Reshaping a minibinder along a strand of an excisionase-family protein

The starting design is a 68-residue minibinder that sits against a strand and a neighbouring helix of its target, an excisionase-family DNA binding domain-containing protein from Ignavigranum ruoffiae. Every structure and binding effect described here comes from computation, with nothing measured in the lab.

Target sequence: MEEETYSSKEVAELLGVTTRSIRNYLRDGRLRGQKFAGKWHFTQDDVERFIQQEYQSNQNQQRFIDQEADYFSLQFEKSFSDSTTAEQFSQVFTQKINQYLADHAKSSLSYFMQKVSDQRIQVNLMADLNEFSLIYTALNLGRGAQDEID

Starting design: MEYLELEFNGEIVRLRARVEGDFLVGRIEVFDSEGRLLSRQEIRVPRDNRKGLEVLYEFFRRALEEAQ

Predicted complex (target, then binder):
Amino acid sequence: MEEETYSSKEVAELLGVTTRSIRNYLRDGRLRGQKFAGKWHFTQDDVERFIQQEYQSNQNQQRFIDQEADYFSLQFEKSFSDSTTAEQFSQVFTQKINQYLADHAKSSLSYFMQKVSDQRIQVNLMADLNEFSLIYTALNLGRGAQDEID
Amino acid sequence: MEYLELEFNGEIVRLRARVEGDFLVGRIEVFDSEGRLLSRQEIRVPRDNRKGLEVLYEFFRRALEEAQ
Repeated sequence: MEEETYSSKEVAELLGVTTRSIRNYLRDGRLRGQKFAGKWHFTQDDVERFIQQEYQSNQNQQRFIDQEADYFSLQFEKSFSDSTTAEQFSQVFTQKINQYLADHAKSSLSYFMQKVSDQRIQVNLMADLNEFSLIYTALNLGRGAQDEID
Repeated sequence: MEYLELEFNGEIVRLRARVEGDFLVGRIEVFDSEGRLLSRQEIRVPRDNRKGLEVLYEFFRRALEEAQ
């Protein structure tokens, strides 16, 4: 009985990326593996889990891979002291977005908000480049909207 | 790897830009006095696009103004 593991080079070939990409995924925590004898080893489950997570993330984060229009894409993550504070932020920020869209019927803004953990929220925004300044100001995006508690 | 760091009210604000394929990518990270990451923002704009460069510049400029 043999446990199948893959090297970094083999995973890169399987995914159609460079080995530098594999190192980045490991550093970012998106790809799991075990390092022993000075080399990284990945199981088939590690690779399949990564593929599933990246597919779901791309479907939820907007269309980075087809941004051929004059759009910007802005992503931020915030950490909170507890889940109650994280939920309060989510509610307040969603209200600000909904108000912005109500006030700007022709806005190009789209967004996606995802709870990464009980204390960590990721927000993705996409809009025309021309709308950046207005969105930034209206949503108070300085410091990732960290100072908005009300 | 080049970046700009500012200290504001005991927090460290780090700004970094890179080219990534057809995009320019700007990143702003804020750390507390103990080095813990408090927030991270990342913007992607099209490369070789004047308005895209202006947006990236504004993204960083606003962060610098808030640090003062």

The binder's fourth strand pairs with the target's strand, with backbone hydrogen bonds from R40, E42 and R44 to the target's E77, Q75 and S73. The binder's helix lies alongside, meeting the target's helix from L129 to T137. Each design below is compared with the template, meaning the best design up to that point.

The first design makes two loop changes, D48K and N49S. D48 has no lasting contact, while N49 hydrogen bonds to the target's D70. The pair is predicted to be tolerated, with no gain, so the template stays. K48 remains free and S49 only grazes the target's D70 and L129, suggesting that the lost bond matters little.

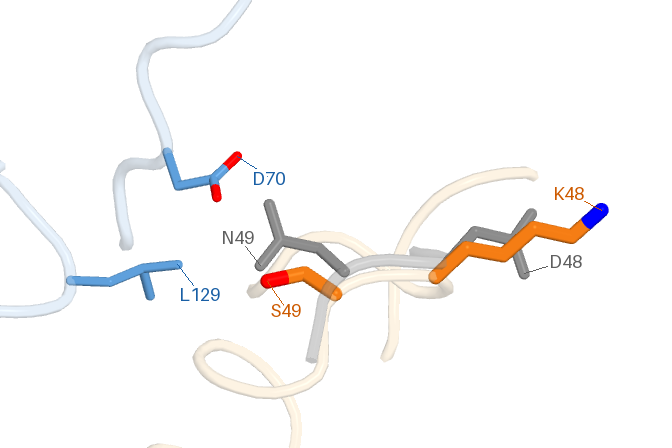
D48K and N49S near the target's D70 and L129, with old side chains in gray, new ones in orange and target residues in blue. Dashes in these pictures mark polar contacts in a single prediction; the text follows the consensus of the predictions, so the two can differ.

Next come S39T and E42I on the pairing strand, where S39 brushes the target's E77, R143 and Q146 and E42 bonds to Q75 through its backbone. This design is expected to be a stronger binder and becomes the template. T39 rests against the target's K78 and G144, I42 keeps the backbone bond, and the binder's K51 gains a hydrogen bond to N130. Both new residues are beta-branched, which may steady the strand, though their effects cannot be separated.

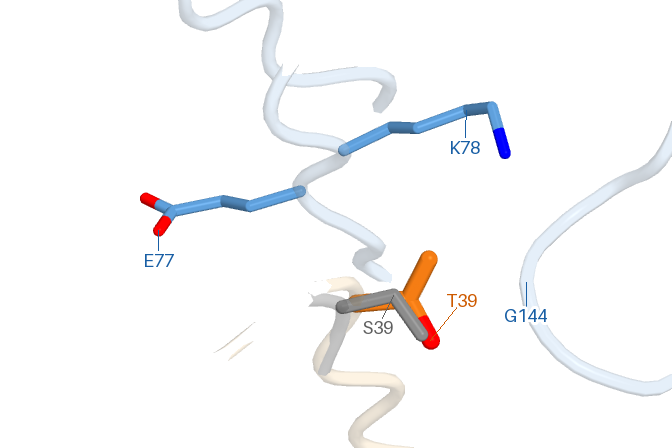
S39T beside the target's E77, K78 and G144.

N49S returns with K51R, altering the residue bonded to the target's D70 and the lysine that meets L129 and N130. Predicted binding is essentially unchanged. S49 again gives up the D70 bond, while R51 reproduces the lysine's contacts, so either long, basic side chain seems to serve.

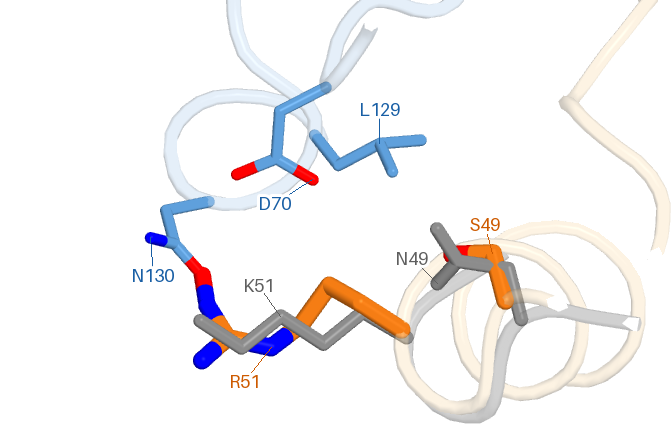
K51R and N49S with the target's D70, L129 and N130.

Q41R and I42F change a glutamine lying against the target's F76 and the isoleucine paired with Q75. Together they are predicted to be severely damaging. No reliable binding arrangement emerges, so contacts cannot explain the loss, although two bulkier side chains may crowd the strand pairing.

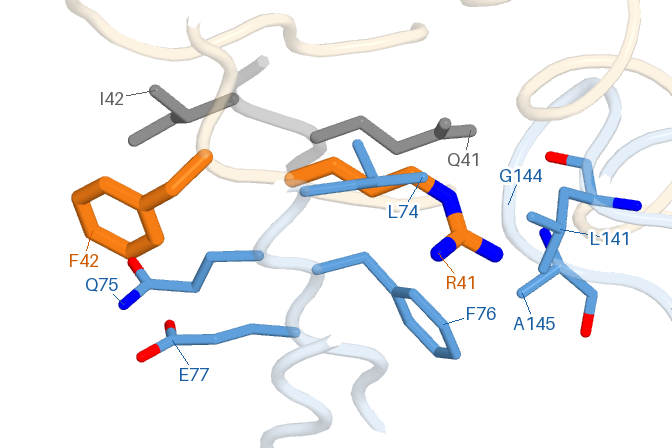
Q41R and I42F overlaid on the template's pose, near the target's Q75, F76 and L141.

Another design combines T39L, I42N and R50E. T39 touches the target's K78 and G144, I42 pairs with Q75, and R50 has no regular partner. A much weaker binder is expected, and the model cannot place it with confidence. Losing both beta-branched residues may loosen the strand, but the charge reversal could also contribute.

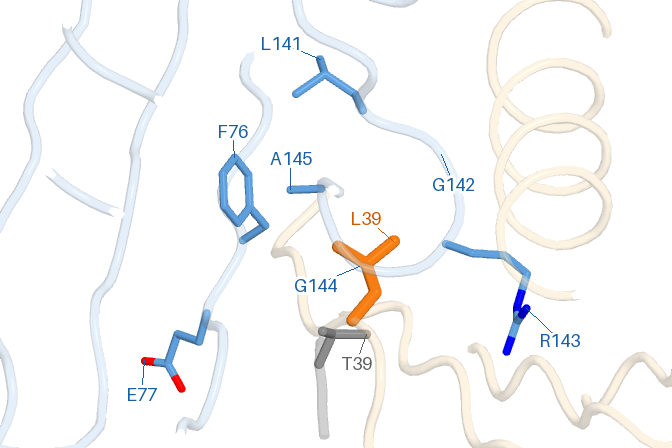
T39L overlaid on the template's pose, near the target's F76, E77 and G144.

I43L now joins D48K and N49S. I43 sits among the target's F72, L74 and F132, D48 skims the target's Q52, and N49 bonds to D70. The combination is predicted to be advantageous, and all three changes enter the template. L43 meets the same hydrophobic residues, and as the binder resettles, its Q41 gains a hydrogen bond to the target's Y136 and its F59 reaches that ring too. The loop pair made no difference on the starting design, so a better fit by leucine is the likeliest explanation.

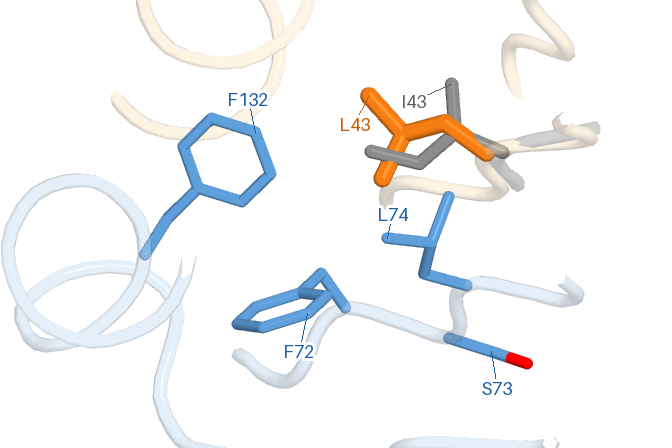
I43L among the target's F72, S73, L74 and F132.

With R44Y and R62L, two arginines are replaced: one pairs with the target's S73, and the other leans on Y136 and hydrogen bonds to T137. The swap is predicted to be tolerated, without displacing the template. Y44 keeps the backbone bond and adds side-chain contact with S73. L62 still touches Y136, hinting that the T137 bond is dispensable.

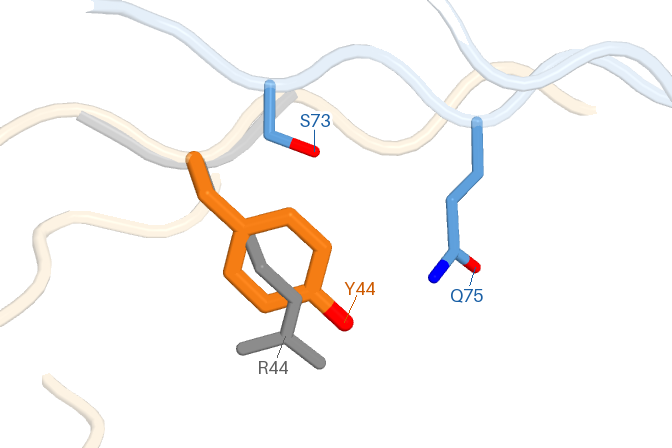
R44Y next to the target's S73 and Q75.

Q41M, V45G and E58Q follow. Q41 touches the target's F76 and bonds to Y136 and the L141 backbone, V45 contacts L129, and E58 meets F132 and S133. The result is expected to be a far weaker binder, with no dependable placement. Methionine cannot reproduce glutamine's hydrogen bonds and glycine leaves no side chain for L129, either of which might be costly.

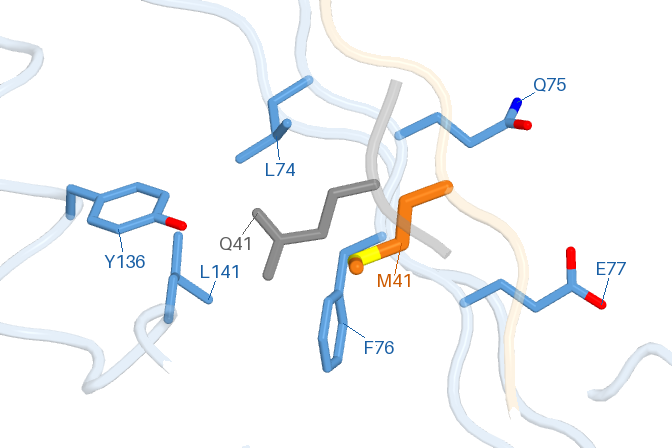
Q41M overlaid on the template's pose, near the target's F76, Y136 and L141.

The next changes are E11H, L43K and R44T. E11 has only a glancing contact with the target's R143, L43 occupies the hydrophobic patch, and R44 pairs with S73. These are predicted to be highly damaging, and the complex is too uncertain to read. A charged lysine among the target's F72, L74 and F132 is a plausible cause.

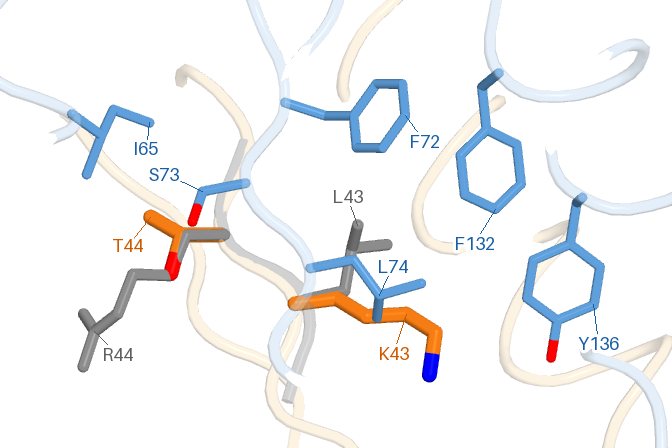
L43K and R44T overlaid on the template's pose, near the target's F72, S73, L74 and F132.

In V13A, F23I and L43S, the outgoing residues are a valine grazing the target's R143, a phenylalanine with no stable contact, and the same leucine. Here too a much weaker binder is expected. A13 loses touch and I23 finds the target's I65, while S43 hardly reaches S73 and L74. Serine is probably too small and polar for the patch, though the other changes may disturb the binder's fold.

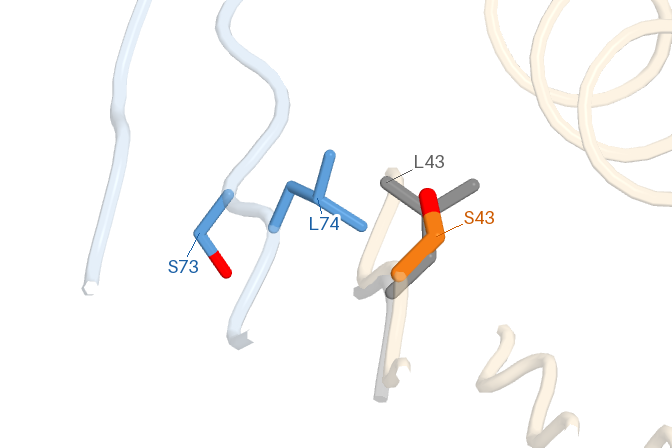
L43S beside the target's S73 and L74.

L38I, R44N and V45K alter the residues paired with the target's S79 and S73 and the valine touching L129. The set is predicted to be very damaging, leaving no trustworthy model of the complex. Asparagine is a poor strand former and lysine brings charge to a hydrophobic contact, but neither can be singled out.

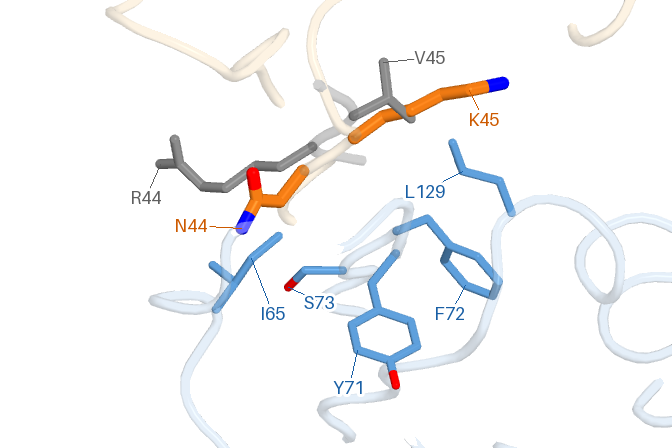
R44N and V45K overlaid on the template's pose, near the target's F72, S73 and L129.

Then come F23L, L43F and A67I. F23 is free of the target, L43 lies against its F72, L74 and F132, and A67 just reaches its R143. This design is expected to be a far weaker binder. L23 and I67 hold no contact, and F43 keeps the leucine's partners, but the binder moves and its Q41 loses the bond to the target's Y136. The ring may be too large, although the contacts alone do not settle this.

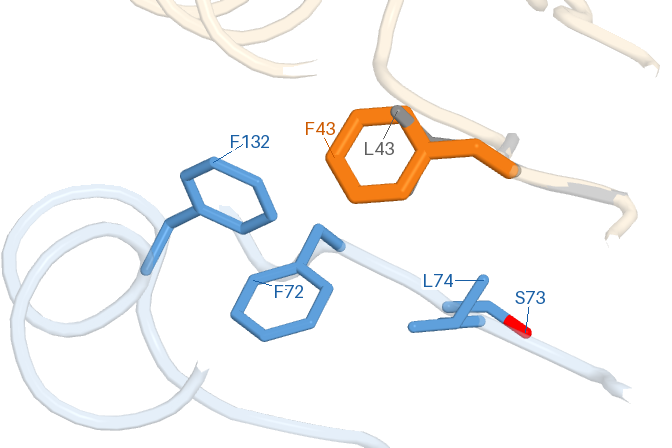
L43F among the target's F72, L74 and F132.

T39S, I42E and K48D restore three starting residues. In the template, T39 contacts the target's K78, I42 pairs with Q75, and K48 is unengaged. A weaker binder is expected. S39 loses its contact, the binder's L37 loses its bond to the target's S79, and D48 brushes the target's Q44 and E48. E42 keeps its backbone bond. Since position 48 seemed unimportant earlier, this supports the value of T39 and I42 as a pair.

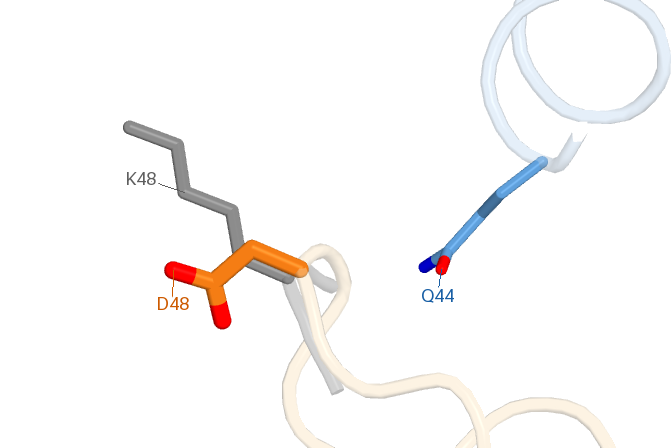
K48D near the target's Q44.

G52A and R62Q modify a helix glycine close to the target's L129 and the arginine at Y136 and T137. They are predicted to be tolerated, and the template stands. A52 makes only faint contacts. Q62 keeps Y136 without the T137 bond, again suggesting that the bond is optional.

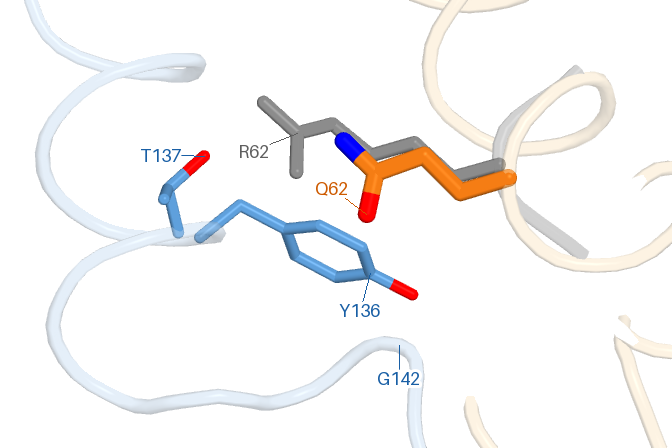
R62Q with the target's Y136, T137 and G142.

E54P is tried with R62L, changing a glutamate that has no firm contact and that same arginine. The predicted effect is neutral. P54 stays clear of the target, while L62 lies against its S133 and Y136. Proline usually disrupts helices, but may be accommodated this near the helix's start.

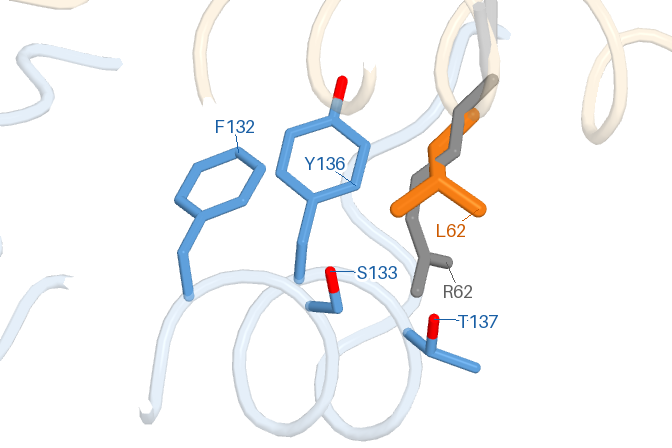
R62L beside the target's F132, S133, Y136 and T137.

V45L, E66V and A67R come next. V45 contacts the target's L129, E66 touches G142 and R143 and bonds to the latter's backbone, and A67 skirts R143. All three together are predicted to be tolerated, bringing no improvement. L45 lightly touches the target's F72 and L129, V66 keeps R143 without the hydrogen bond, and R67 remains marginal. The helix's end appears permissive.

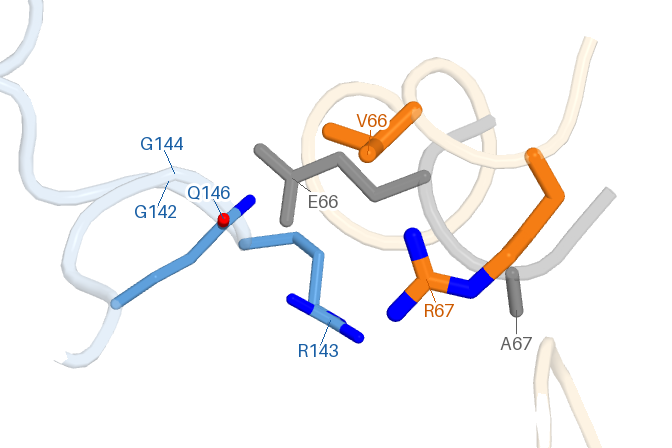
E66V and A67R near the target's G142, R143 and G144.

L38F, P46G and F59Y act on the leucine paired with the target's S79, the proline against L129, and the phenylalanine meeting L74, F132 and Y136. This combination is predicted to be strongly damaging. Y59 keeps those partners, but G46 leaves L129, and the binder's F38 and L37 no longer bond to S79. Its R40 also loses a salt bridge to the target's E77. The strand pairing seems to fray, though no single change can be blamed.

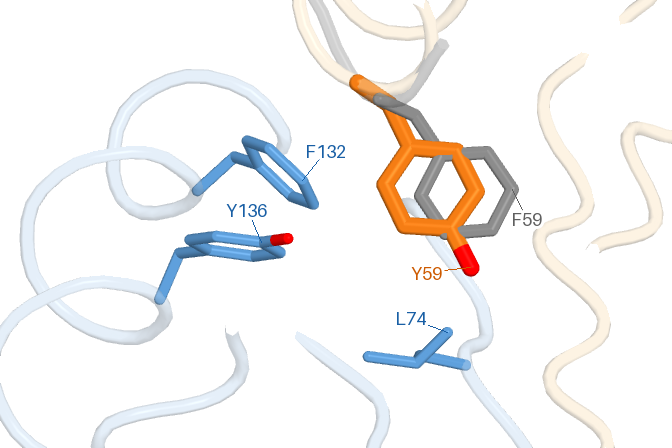
F59Y among the target's L74, F132 and Y136.

R40K and E58D shorten the residue salt-bridged to the target's E77 and the one that meets F132 and bonds to S133. Binding is predicted to stay about level. K40 retains the backbone bond to E77 without the salt bridge, and D58 keeps only F132. Neither lost polar interaction looks essential.

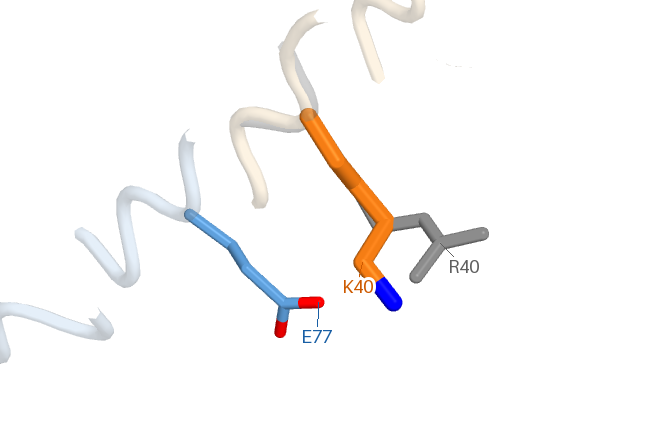
R40K next to the target's E77.

L38R, P46M and S49K replace residues that respectively pair with the target's S79, rest on L129, and graze D70 and L129. The design is expected to be a much weaker binder. It docks differently, with M46 pairing with the target's Y71 and K49 making no contact. R38 forms a salt bridge to the target's D147 but sits near the like-charged R143. That repulsion and the lost S79 pairing may both contribute.

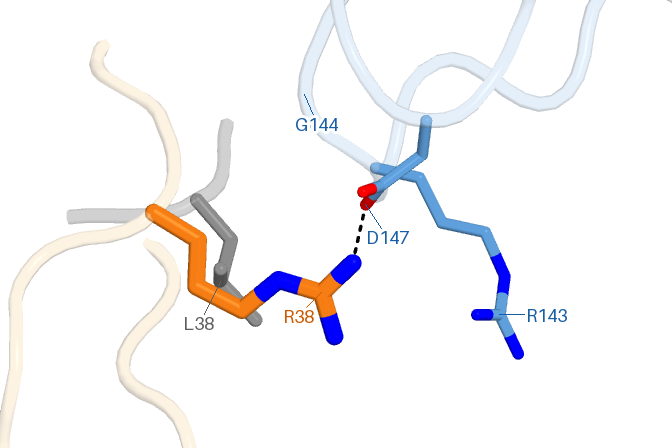
L38R near the target's R143, G144 and D147.

The best design overall carries S39T, E42I, I43L, D48K and N49S. It has a confidently modelled interface and is expected to be a stronger binder than the starting design.

Final design: MEYLELEFNGEIVRLRARVEGDFLVGRIEVFDSEGRLLTRQILRVPRKSRKGLEVLYEFFRRALEEAQ

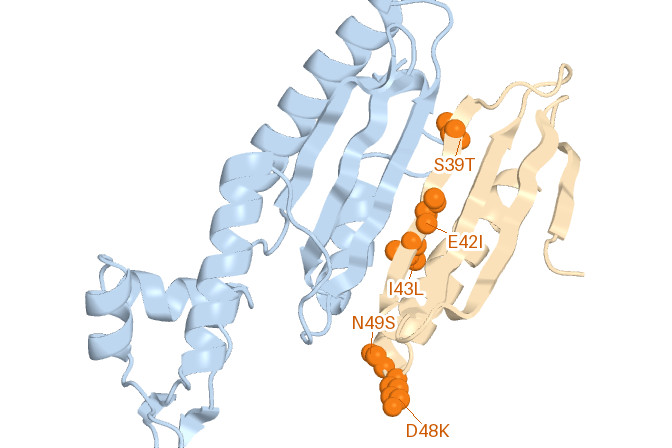
The final complex, with the target in pale blue, the binder in pale orange and side chains that differ from the start as orange spheres.

For this target, the predictions favor a binder strand that pairs continuously from the target's S73 to S79, helped by beta-branched T39 and I42. They favor leucine at binder position 43 against the target's F72, L74 and F132, with V45, P46, V55 and F59 extending the hydrophobic contact to L129 and Y136. The binder's Q41 is worth keeping for its hydrogen bonds to the target's Y136 and L141.

There is more freedom at binder positions 48, 49, 62, 66 and 67, and for conservative swaps at 40, 51 and 58. The predictions argue against charged, small polar or aromatic residues at 43, glycine or lysine at 45, and replacing Q41 or the L38 and P46 that flank the pairing, although each of these warnings comes from designs with several changes at once.